Side-chain substitutions in a minibinder against a Chloroflexota NUDIX protein

Target, a NUDIX domain-containing protein: MAKQRSIRVGAAGVIIQDGKVLLVKFDDENGPHYNYPGGGHQEGETLRQTAAREVKEETNADVEVGRLLAVVESAPFEVDYIYGSTHFLKLFFECELKPGSVPRLPDKPDPNEVSVEWLPLDKLDQHPVIPGVSKQLAEALSSDTPVYVEDTGEVAQLIKEQK

Starting binder, 91 residues: GDVTKKDVEELRELVKRLREAADKYKEDPTEDNMYAFFDLEEESIDRIKAMAKDAENEEYYAEVLRLNKEATKIMKEFFEVEREVRERERQ

The target site consisted largely of loops, including D28–E29, D80–T86 and K108–N112, together with R8 on a strand and a helix bearing E54 and E57. The binder met it with helices 2 and 3. Substitutions below belong to the binder and their contact partners to the target, and each variant was compared with the reference, the best design up to that point. All structures and outcomes were computed, and none was confirmed by experiment.

(1) E41→Q altered a helix 2 residue that lay against target S85 and hydrogen-bonded to it. Predicted binding was improved, and the variant became the reference. Q41 hydrogen-bonded to target E29 instead, suggesting that a neutral amide suited this acidic neighborhood better than a carboxylate.

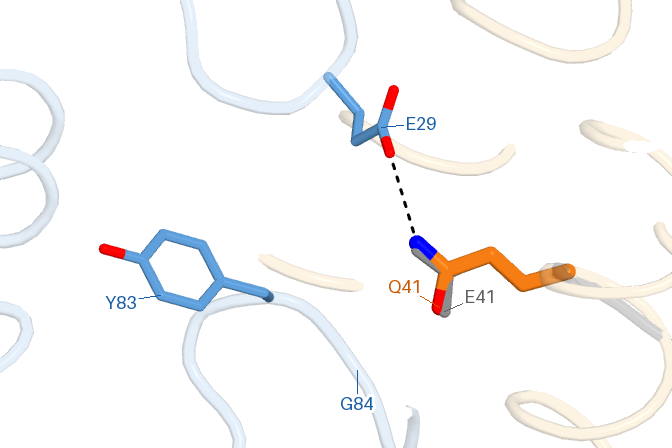
E41→Q near target E29, Y83 and G84, with the old side chain gray, the new one orange and target residues blue. Dashes in these pictures mark polar contacts in a single prediction; the discussion ignores those that don't recur across predictions.

(2) A50→E, Y61→R and F79→Y were combined. A50 (helix 2) had no stable partner, while on helix 3, Y61 rested on target K108 and F79 on E29. Predicted binding was weaker. E50 remained unengaged, R61 hydrogen-bonded to the P109 backbone, and Y79 shifted to Y81, G84 and the S85 backbone. Binder Q41 lost its bond to E29, but no single substitution could be blamed.

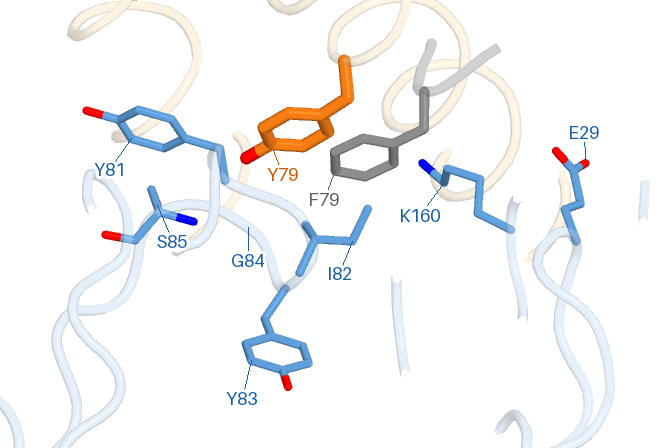
F79→Y with target E29, Y81, G84 and S85.

(3) Y35→M, D39→E and Q41→D changed helix 2, where Y35 touched target A2 and Y81, D39 paired with R5, and Q41 bonded to E29. Together they were predicted to destabilize the complex severely. M35 kept the packing but lacked the hydrogen bond to Y81, E39 only grazed R5, and D41 only grazed S85. Any of these losses, or the return of an acid near E29, may have contributed.

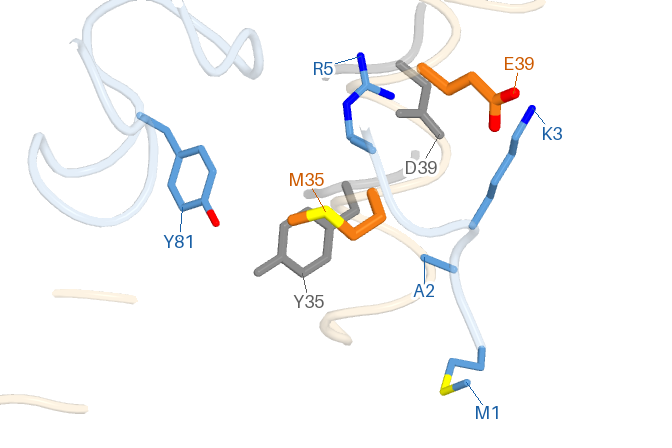
Y35→M and D39→E with target A2, R5 and Y81.

(4) R47→M, Y61→R and T72→M were introduced together. R47 (helix 2) had no lasting contact, Y61 lay on target K108, and T72 (helix 3) packed against D28 and hydrogen-bonded to N112. Predicted binding was greatly reduced. M47 found no partner, R61 scarcely reached K108, and M72 kept only the D28 contact, leaving both helix 3 changes as plausible causes.

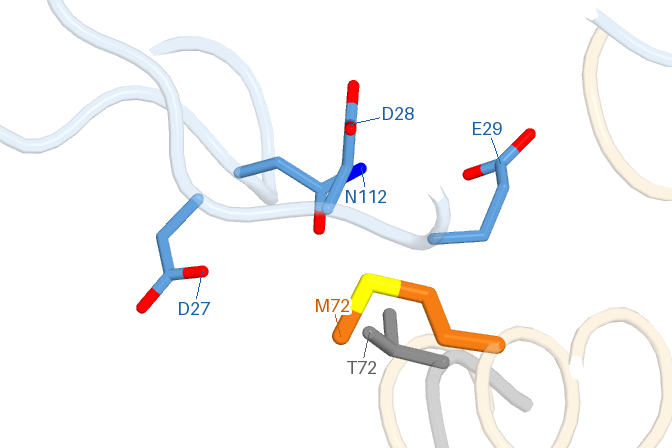
T72→M with target D28, E29 and N112.

(5) Y61→R alone replaced the aromatic ring lying on target K108. It was predicted to weaken binding substantially. R61 still touched K108 and added a hydrogen bond to the P109 backbone. That bond probably could not offset removing a flat surface from the lysine and placing a positive charge beside it.

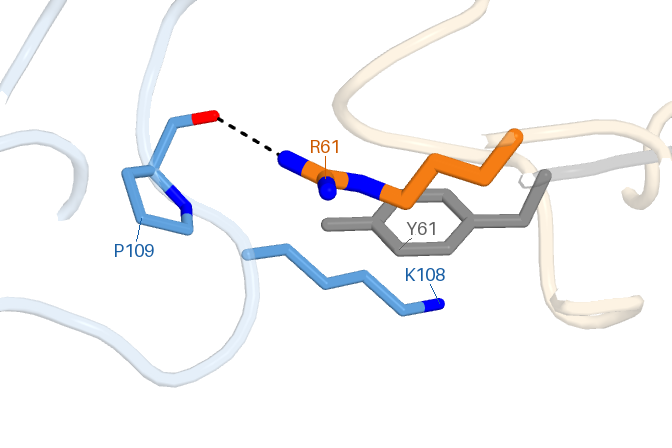
Y61→R with target K108 and P109.

(6) T72→M alone exchanged the small residue touching target D28 and N112 for a longer, nonpolar one. Predicted binding was much weaker. M72 packed against both partners without the hydrogen bond to N112, and binder K76 lost its salt bridge to D27. Methionine may have been too bulky for this polar spot.

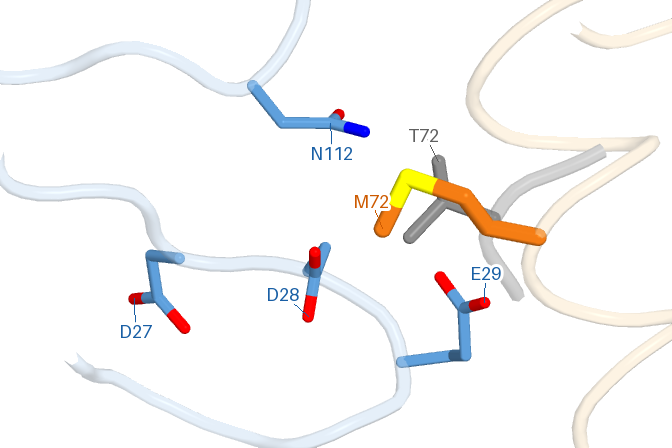
T72→M beside target D27, D28 and N112.

(7) T72→K put a positive charge at the same position, beside target D28 and N112. The complex was predicted to be strongly destabilized. K72 touched D28 and hydrogen-bonded to the D27 backbone but formed no salt bridge, and binder K49 lost its pairing with D110. A long side chain apparently fitted poorly even when its charge complemented the loop.

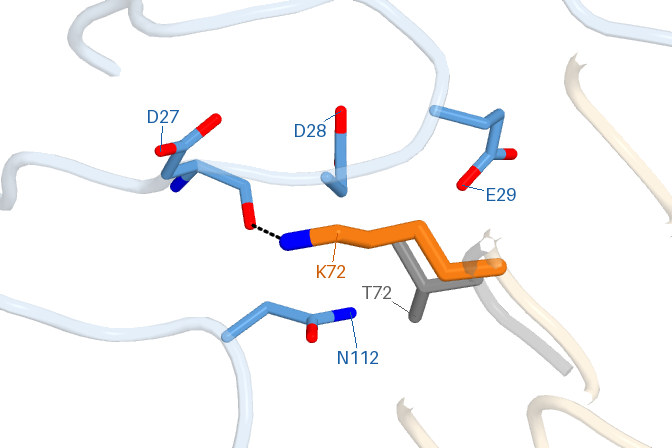
T72→K with target D27, D28 and N112.

(8) E42→V, I45→V and F79→A shortened three side chains. E42 (helix 2) formed a salt bridge with target R8 and a hydrogen bond with T86, nearby I45 brushed E29, and F79 packed on E29. Predicted binding was reduced. V42 and A79 made only marginal contacts, and V45 none that persisted. Losing the R8 pairing or the aromatic ring could account for this, although neither was isolated.

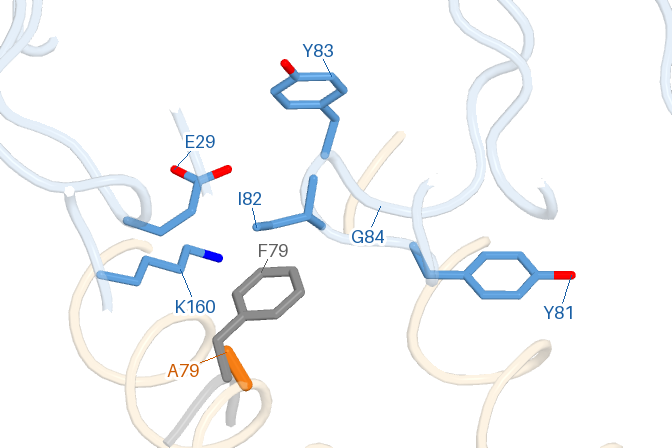
F79→A with target E29, Y81 and K160.

(9) T72→Q offered a neutral amide in place of the threonine contacting target D28 and N112. This was predicted to weaken binding, though less than methionine or lysine. Q72 made only glancing contact with D28, E29 and N112. All three replacements were longer than threonine and lost its bond to N112, suggesting that the position needed compactness as well as polarity.

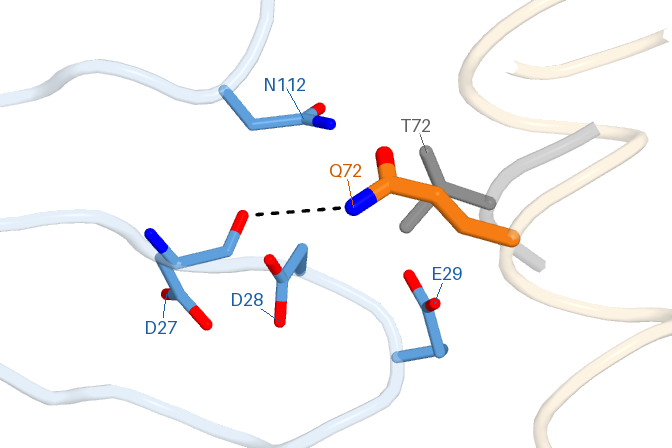
Target D28, E29 and N112 around T72→Q.

(10) K49→N replaced a helix 2 lysine that formed salt bridges with target E54 and D110. Predicted binding was sharply reduced. N49 merely brushed P111, presumably lacking both the reach and the charge to link these acidic residues.

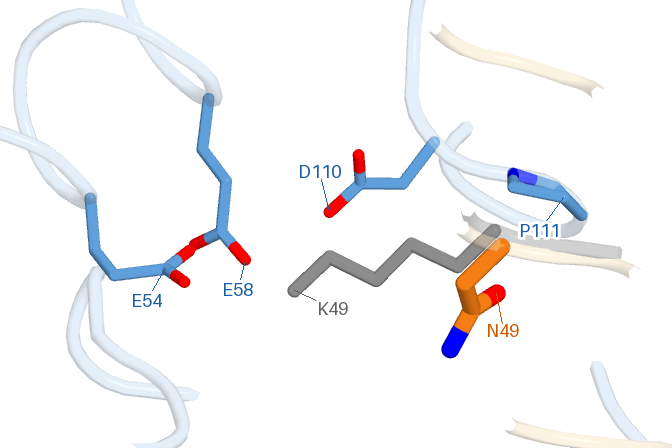
K49→N with target E54, D110 and P111.

(11) I45→K changed a hydrophobic helix 2 residue that only grazed target E29. The substitution was predicted to strengthen binding and joined Q41 in the reference. K45 formed a salt bridge with E29, which probably turned an underused position into a complementary partner for the acidic loop.

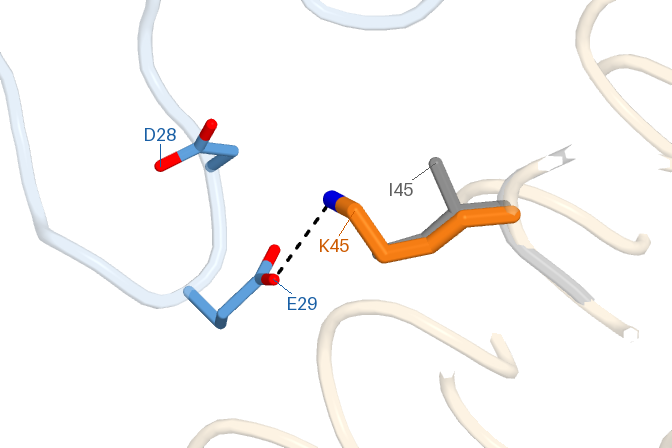
I45→K with target D28 and E29.

(12) F38→T, I48→V and F79→W altered three packing residues. On helix 2, F38 covered target Y81, G84 and S85, and I48 met P111; F79 now touched E29, Y83 and G84. Predicted binding was far weaker. T38 retained only S85, to which it hydrogen-bonded, V48 stayed on P111, and W79 left E29 and Y83 for Y81 while keeping G84. Disturbed aromatic packing was a likely cause, though the individual effects were unresolved.

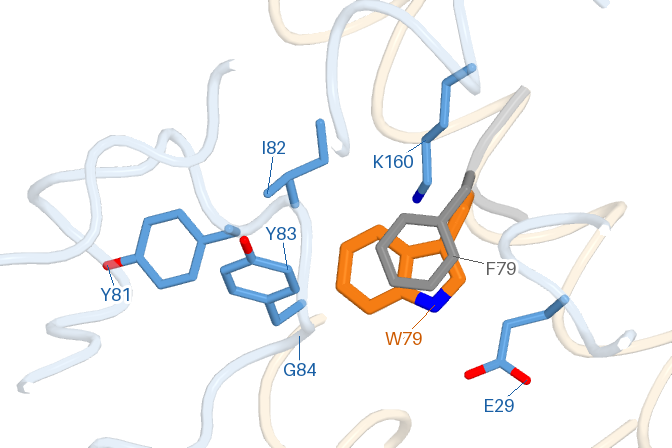
F79→W with target E29, Y81, Y83 and G84.

(13) Y61→R was repeated in the reference containing K45, where the tyrosine still rested on target K108. Predicted binding was again reduced, although less severely. R61 touched K108 and bonded to the P109 backbone as before, consistent with a preference for an uncharged ring beside the lysine.

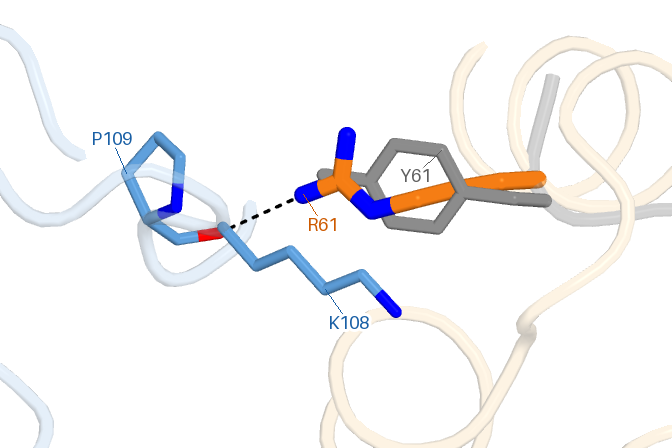
Y61→R beside target K108 and P109.

(14) E31→W placed a large aromatic residue at a helix 2 position with no persistent target contact. Predicted binding was essentially unchanged, and the substitution was not retained. W31 and binder M34 both came to rest on target Y81, but this added packing, perhaps too peripheral, brought no evident benefit.

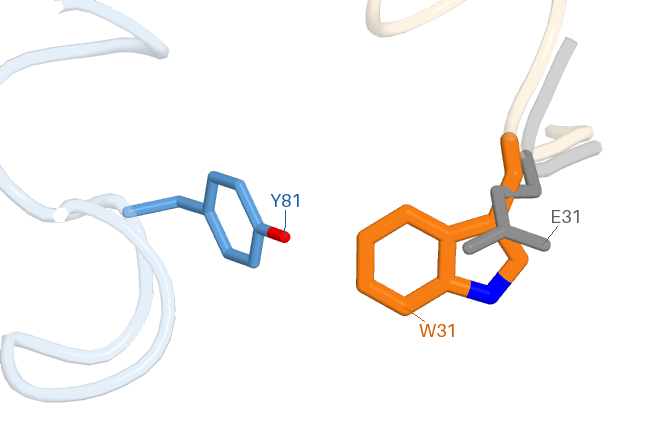
E31→W with target Y81.

(15) K53→R, E82→L and R90→V were combined. Binder K53 (helix 2) paired with target E57 while lying near the like charge of target R53; on helix 3, E82 grazed D80 and R90 had no stable partner. The set was predicted to stabilize the complex and was carried forward whole. The new arginine, still near target R53, formed salt bridges with E54, E57 and D110, while binder K49 kept only a packing contact with D110. L82 brushed Y81 and V90 remained unengaged. The arginine's broad charged group was the likeliest source of the gain, but it was not tested alone.

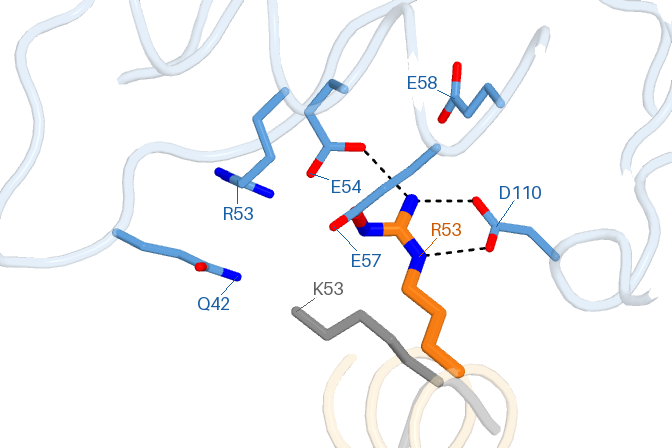
Binder K53→R with target R53, E54, E57 and D110.

(16) A52→G removed a helix 2 methyl group that sat against target P111. Predicted binding was weaker. G52 hardly touched K108 or P111, and binder R53 lost its salt bridges to E54 and D110. Glycine may have both left a gap and loosened the helix.

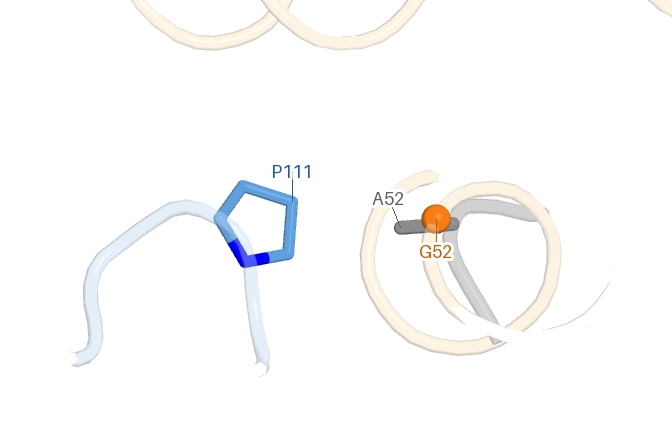
A52→G with target P111.

(17) R53→N replaced the binder arginine paired with target E54, E57 and D110. This was predicted to destabilize the complex. N53 only skimmed E57, K108 and D110, although binder K49 recovered its salt bridge to D110. Attraction to the acidic cluster apparently mattered more than relieving repulsion from target R53.

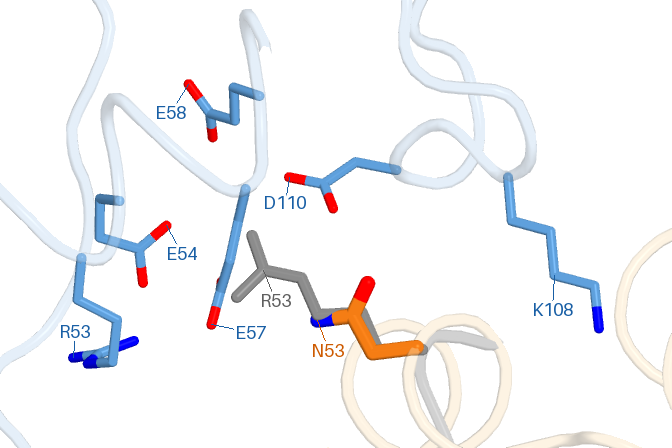
Binder R53→N with target E54, E57, K108 and D110.

The best design was variant 15, carrying E41→Q, I45→K, K53→R, E82→L and R90→V. Its interface was modelled with confidence, and its predicted binding was much stronger than that of the starting binder.

Final binder: GDVTKKDVEELRELVKRLREAADKYKEDPTEDNMYAFFDLQEESKDRIKAMARDAENEEYYAEVLRLNKEATKIMKEFFEVLREVREREVQ

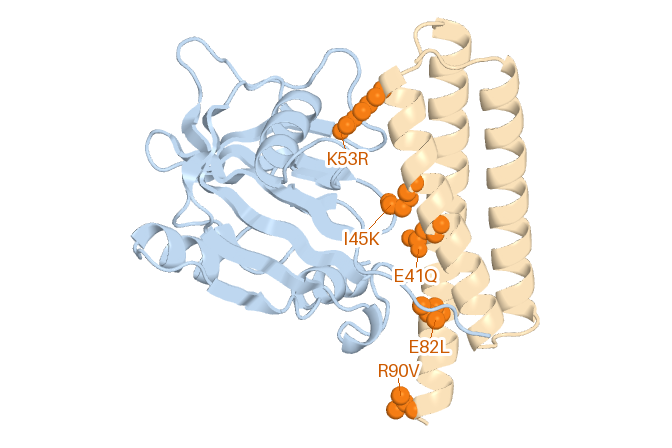
The final complex, with the target pale blue, the binder pale orange and side chains that differ from the start as orange spheres.

Overall, the predictions favored matching the target's acidic patches along binder helix 2: a neutral amide at 41 and a lysine at 45 for target E29, and long, positive side chains at 49 and 53 for target E54, E57 and D110. They also favored keeping a compact, polar threonine at 72 beside target D28, a tyrosine at 61 against K108, and an alanine at 52 against P111. Less certainly, since these were changed only in combination, they supported acids at 39 and 42 for target R5 and R8, and the original aromatic residues at 35, 38 and 79 over the target's Y81–S85 loop. They disfavored an acid at 41, short neutral residues at 49 or 53, glycine at 52, arginine at 61 and long side chains at 72, and gave no advantage to extra bulk at 31.